The target is a bacterial DUF771 domain-containing protein.

Target sequence: MAELTVKIPIPDFTKALYDQAQQSIIGQSWTITDLRKWLGGKSVTWIKSNILYNPKYSHEIAAMEAKGQIHVSTGKGNAWRFKATTMAEFIEQHYEEFDWKGK

Starting binder sequence: NPPGEYSDGYRRWRRERLRELRANIAENEEDQREIEELKRKVNAKIREIRASGDGSPEARRAIAVLRSQMEELQAWYAETEEEIAALEREIAQ

All structures, and the effect of every sequence change, are computed predictions rather than measurements.

## Step 1: V65I+L66R+Q69E+E72D

With V65I+L66R+Q69E+E72D, the binder is expected to bind less tightly. The original residues, all on its second helix, cover target Tyr53, Pro55, Ser58 and Ala62, and binder Gln69 hydrogen-bonds to the backbone of target Leu52. The variant cannot be placed reliably, and no single replacement can be blamed. The starting sequence remains the working design.

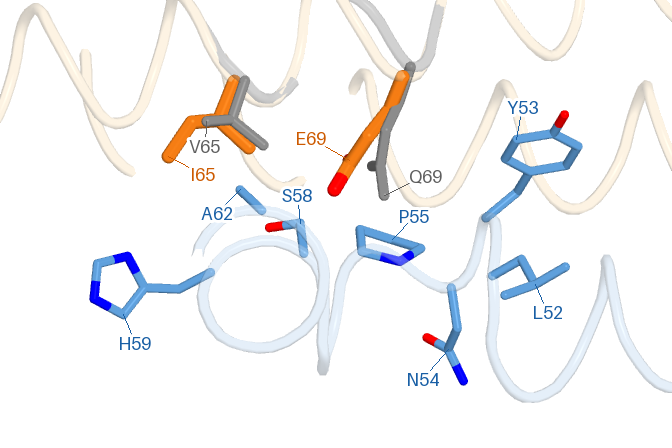
Q69E and V65I, overlaid on the earlier pose near target Leu52, Tyr53, Ser58 and Ala62, with old side chains gray, new ones orange and target residues blue. Only one of the repeated predictions is pictured each time, with dashes for its possible hydrogen bonds; the discussion ignores those that don't recur across predictions.

## Step 2: Q69D

For Q69D, the predicted call is worse. Binder Gln69 reaches the backbone of target Leu52 while lying against Tyr53 and Ser58; with aspartate, the binding arrangement becomes uncertain. A negative charge may be poorly tolerated here, and Gln69 stays.

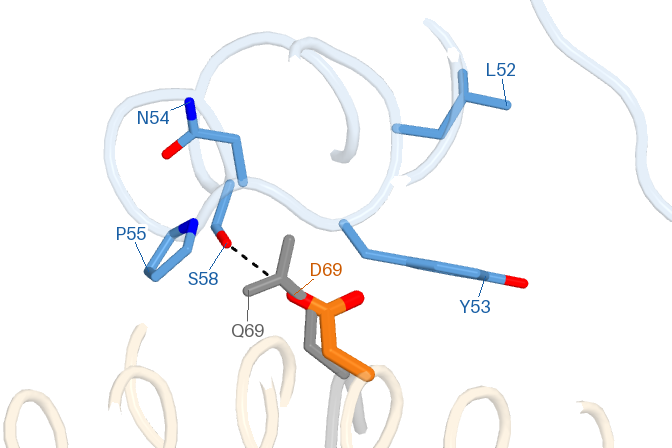
Q69D beside target Leu52, Tyr53 and Ser58.

## Step 3: E72R

Swapped into the working design, E72R greatly boosts predicted binding. Like the glutamate before it, binder Arg72 rests against target Tyr53, but it also forms a salt bridge with target Glu65. The charge reversal plausibly turns repulsion into attraction, and the replacement is carried forward.

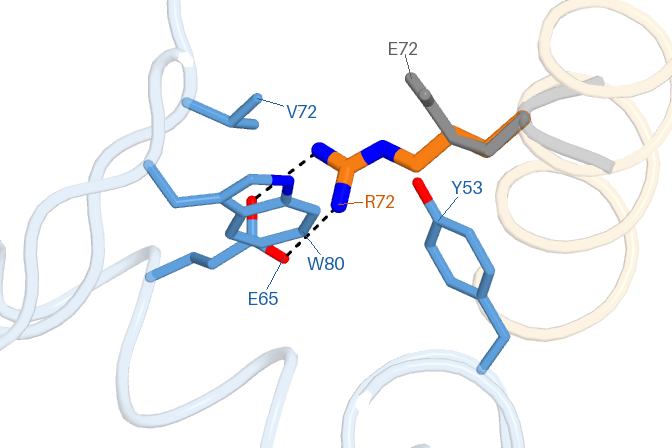
E72R with target Tyr53, Glu65, Val72 and Trp80.

## Step 4: L38F

With L38F, the binder is expected to bind far less tightly. Leu38, on its first helix, fits against target Ser49 and Tyr53, whereas the variant finds no dependable placement. The larger, rigid ring may not fit that space, so leucine is retained.

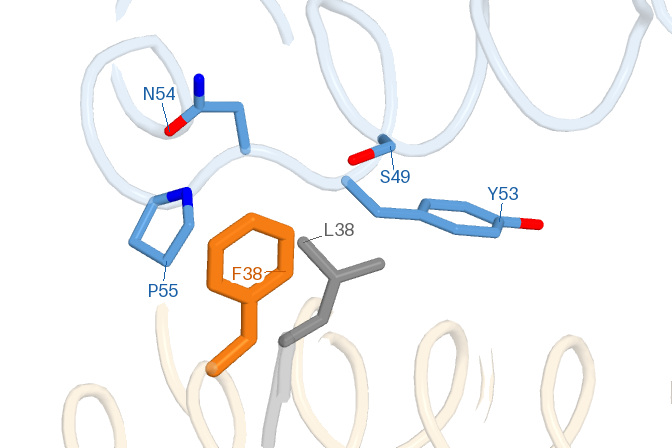
L38F near target Ser49 and Tyr53.

## Step 5: D31E+K41E+L66M+E79D

For D31E+K41E+L66M+E79D, the computed call is far worse. Beforehand, binder Asp31 hydrogen-bonds to target Thr45, binder Lys41 and Leu66 meet target Pro55, and binder Glu79 grazes target Gly77. The new complex is too uncertain to show which replacement does the harm, and none is kept.

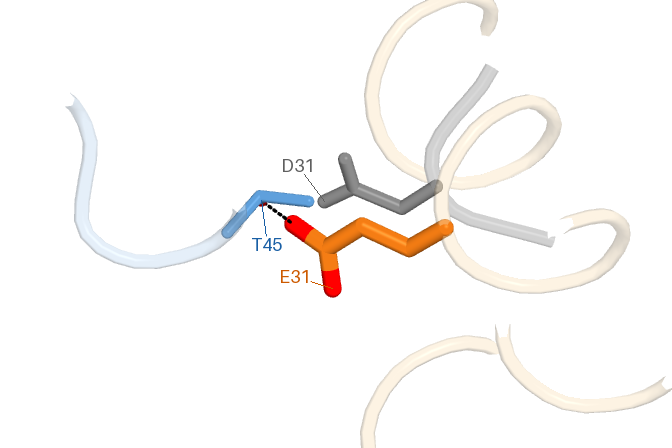
D31E beside target Thr45.

## Step 6: V65L

Introduced into the working design, V65L severely impairs predicted binding. Binder Val65 touches both Ser58 and Ala62 on a target helix, but leucine keeps only Ala62. Binder Gln69 also leaves Ser58 and shifts its hydrogen bond from the backbone of target Leu52 to that of Tyr53. A modest change in shape seems to unsettle a neighbor, and Val65 stays.

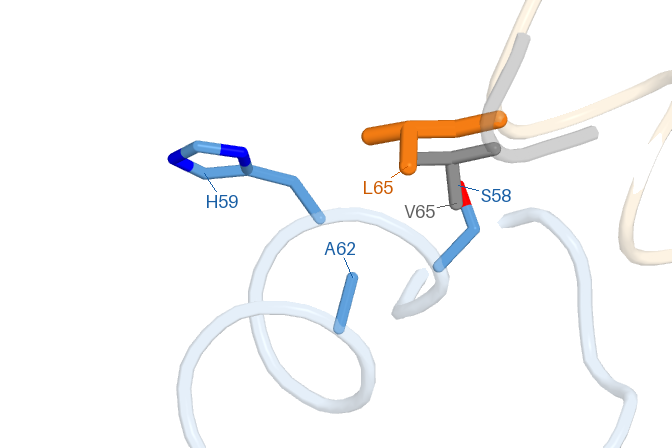
V65L with target Ser58, His59 and Ala62.

## Step 7: Q69N

With Q69N, the binder is expected to bind more tightly. Its shorter Asn69 gives up the hydrogen bond and only brushes target Leu52, Tyr53 and Ser58, so the contacts do not explain the gain. The contrast with the similarly sized aspartate, although tested before Arg72 arrived, suggests that neutrality matters here. Asn69 joins the working design.

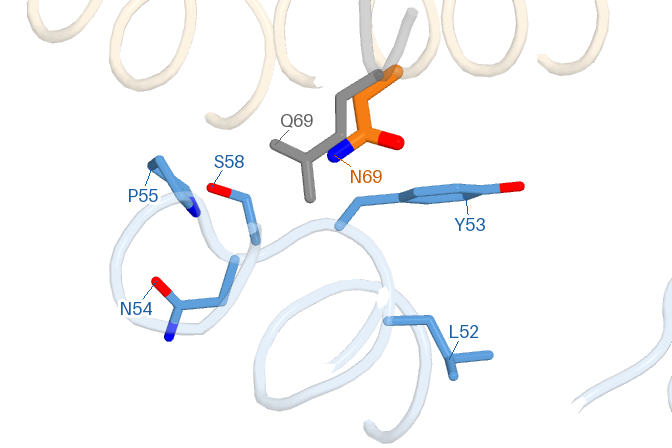
Q69N beside target Leu52, Tyr53 and Ser58.

## Step 8: V65Y

For V65Y, the predicted call is no real difference. Binder Tyr65 keeps valine's contacts with target Ser58 and Ala62 and adds Ile61, and both it and binder Asn69 hydrogen-bond to the target's Leu52 backbone. However, binder Arg72 loses its salt bridge, and binder Glu34 and Val42 lose their packing against target Thr45 and Pro55, respectively. Gains and losses may cancel, and the replacement is not adopted.

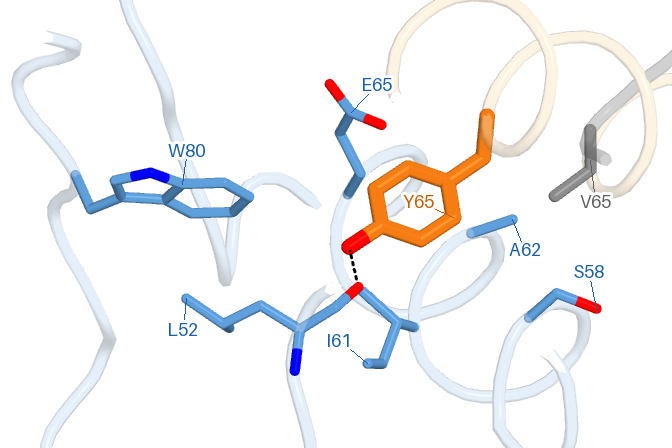
V65Y among target Leu52, Ser58, Ile61 and Ala62.

## Step 9: V42I+N43R+V65Y+L66N

Swapped into the working design, V42I+N43R+V65Y+L66N boosts predicted binding. Binder Tyr65 now lies along target Ser58, Ala62 and Glu65, hydrogen-bonding to that glutamate. Binder Asn66 trades leucine's contact with target Pro55 for a hydrogen bond to Ser58. On the binder's first helix, Ile42 takes over valine's contact with Pro55, while position 43 has no lasting partner before or after.

Tyrosine alone brings no gain, so the benefit appears to need at least one of its companions. All four replacements are carried forward.

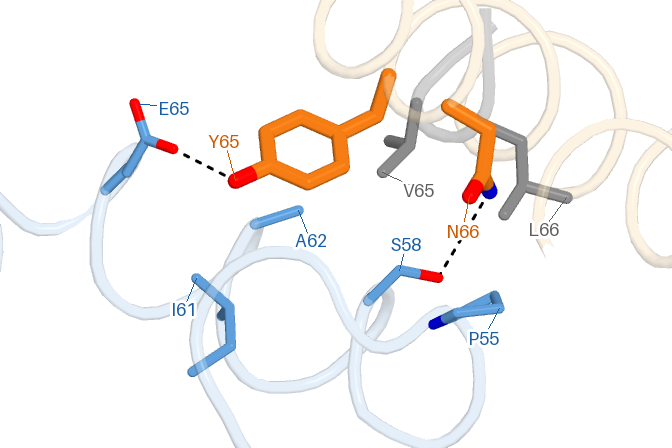
V65Y and L66N with target Pro55, Ser58, Ala62 and Glu65.

## Step 10: K41D

With K41D, the binder is expected to bind about as tightly. Aspartate leans on target Pro55 as lysine does, suggesting that this contact with an uncharged ring depends little on charge. The working design keeps Lys41.

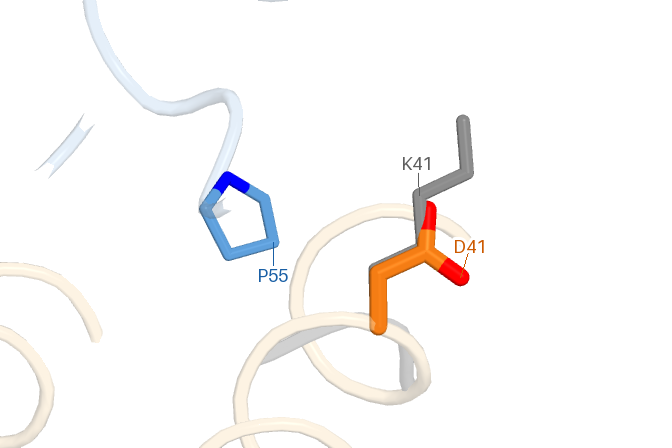
K41D beside target Pro55.

## Step 11: E34S

For E34S, the computed call is essentially no difference. Binder Glu34 touches target Thr45 and hydrogen-bonds to target Ser49, while the short serine scarcely reaches either. That bond apparently adds little, perhaps because water can substitute for it. Glu34 stays.

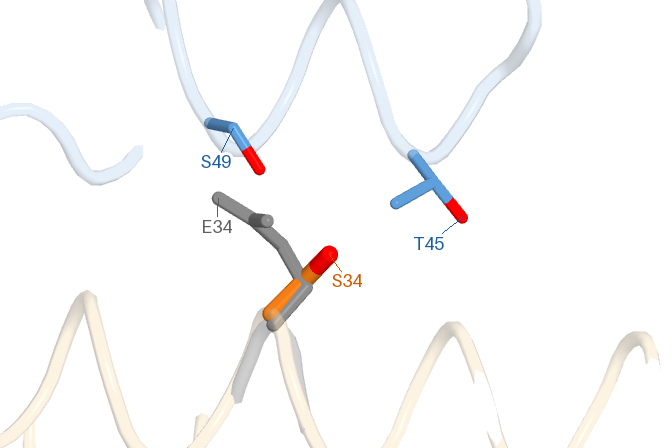
E34S with target Thr45 and Ser49.

## Step 12: Y65I+N69H+R72Q+L73D

Placed in the working design, Y65I+N69H+R72Q+L73D sharply impairs predicted binding. Binder Asn69, Arg72 and Leu73 gather against target Tyr53, and binder Tyr65 and Arg72 engage target Glu65. The variant has no trustworthy bound arrangement and is dropped. Removing the glutamate's partners and putting an acid beside the aromatic ring could both be costly, but their effects are not separated.

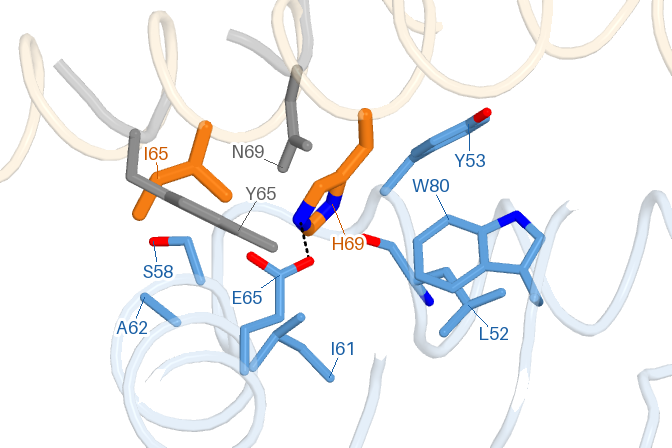
N69H and Y65I near target Tyr53, Ser58, Ala62 and Glu65.

## Step 13: Y65T

With Y65T, the binder is expected to bind far less tightly. Threonine only skims target Ser58, Ala62 and Glu65, and tyrosine's hydrogen bond disappears. New contacts, from binder Ala62 to target His59 and from binder Asn69 to the target's Leu52 backbone, apparently cannot compensate. Since the similarly sized valine serves in earlier designs, poor packing or polarity seems a likelier cause than size alone. Tyr65 stays.

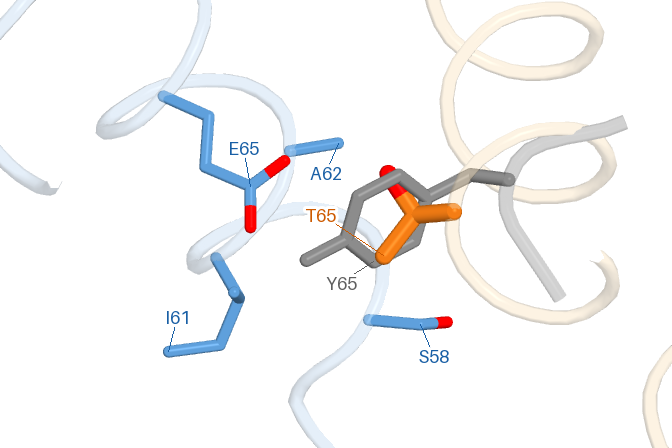
Y65T with target Ser58, Ala62 and Glu65.

## Step 14: E34Q+K45L+Y65H+E79Q

For E34Q+K45L+Y65H+E79Q, the predicted call is far worse. In the working design, Glu34 bonds to target Ser49, Lys45 meets target Pro55, Tyr65 covers target Ser58 and Ala62, and Glu79 skirts the target loop around Gly77. The variant's contacts cannot be assigned with confidence. Losing Tyr65 is a reasonable suspect, though not isolated here, and the set is discarded.

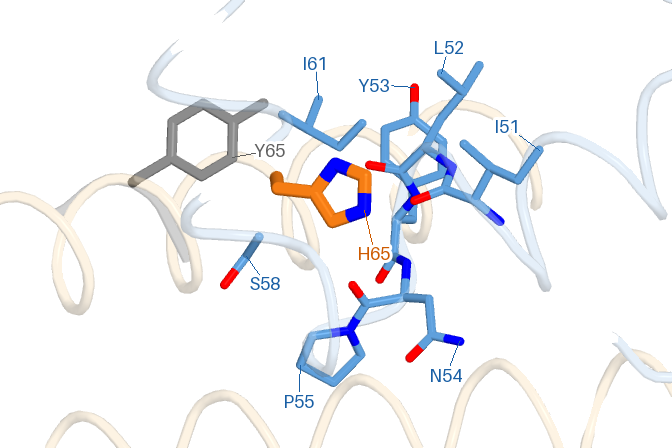
Y65H, overlaid on the earlier pose near target Leu52, Tyr53, Ser58 and Ile61.

## Step 15: D8P+E34V+K41M+N66L

Swapped into the working design, D8P+E34V+K41M+N66L leaves predicted binding about the same. Binder position 8 still has no steady partner, Val34 keeps only target Thr45, and Met41 keeps target Pro55. Binder Leu66 exchanges a hydrogen bond for packing against target Pro55 and Ser58. Binder Tyr65 and Arg72 release target Glu65, a loss perhaps offset as the tyrosine bonds to the target's Leu52 backbone and binder Ile49 and Ala62 reach target His59. None of the replacements is kept.

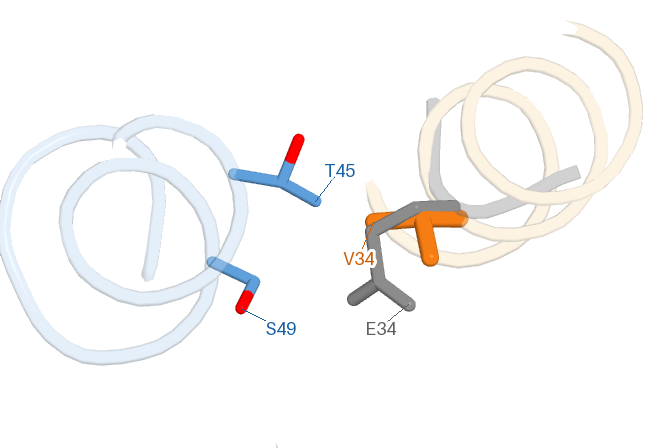
E34V with target Thr45 and Ser49.

## Step 16: E34T

With E34T, the binder is expected to bind about as tightly. Threonine loses target Thr45 and the hydrogen bond to Ser49, which it only grazes. The links to target Glu65 again lapse, while contacts with target His59 and Ala66 appear, suggesting an alternative fit of similar quality. The working design is unchanged.

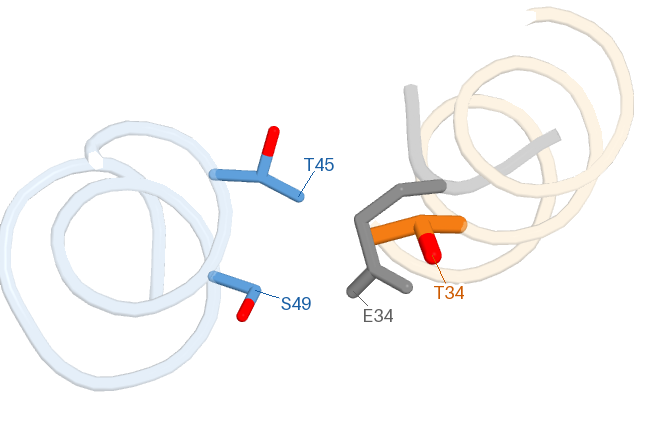
E34T with target Thr45 and Ser49.

## Step 17: I42F

For I42F, the computed call is worse. Binder Phe42 keeps isoleucine's contact with target Pro55 and adds Tyr53, but binder Lys45 loses its own contact with the proline. The ring may crowd this patch, so Ile42 stays.

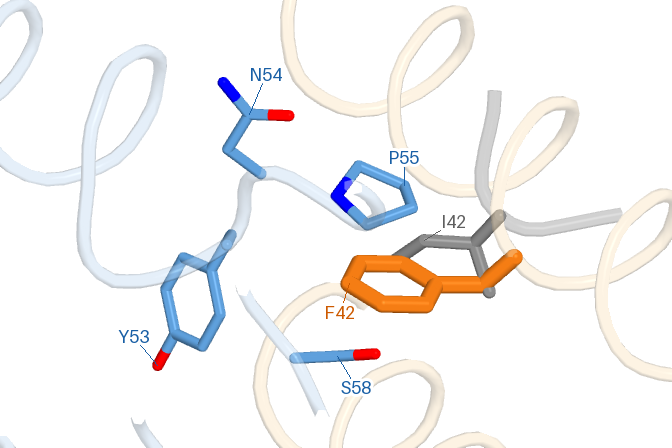
I42F near target Tyr53 and Pro55.

## What the predictions favor

The best design overall comes from step 9. It carries V42I+N43R+V65Y+L66N+Q69N+E72R and is predicted to bind far better than the starting binder.

Final sequence: NPPGEYSDGYRRWRRERLRELRANIAENEEDQREIEELKRKIRAKIREIRASGDGSPEARRAIAYNRSNMERLQAWYAETEEEIAALEREIAQ

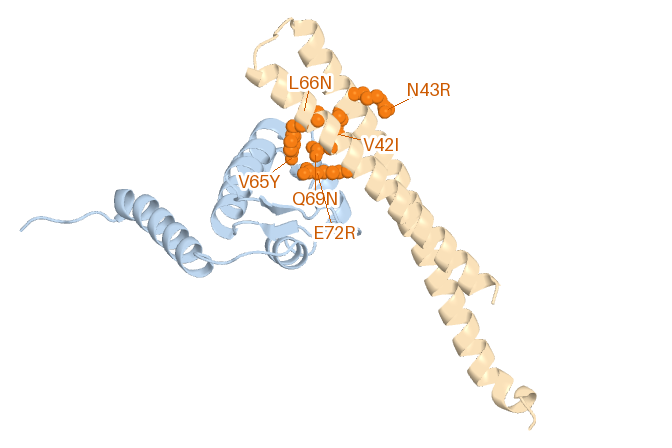
The final complex, with the target pale blue, the binder pale orange and side chains that differ from the start shown as orange spheres.

The predictions favor two binder helices fitted closely around target Tyr53 and Pro55. Binder Leu38, Asn69, Arg72, Leu73 and Trp76 surround the tyrosine, while Lys41, Ile42 and Lys45 meet the proline. Positions 38 and 42 do better with aliphatic side chains than with phenylalanine, and position 69 does best with a short, neutral amide. Arginine is strongly preferred to glutamate at 72, near target Glu65, although some variants lose its salt bridge without penalty as other contacts form.

Binder position 65 favors a side chain that lies against both target Ser58 and Ala62, as valine and tyrosine do. Positions 34 and 41 tolerate variety, and 66 appears to accept asparagine or leucine. Binder Asp31 bonds to target Thr45 and binder Glu82 pairs with target Lys76, but like Leu73 and Trp76, neither is tested alone. The clearest choices to avoid in the binder, by these predictions, are phenylalanine at 38 or 42, leucine or threonine at 65, and aspartate at 69.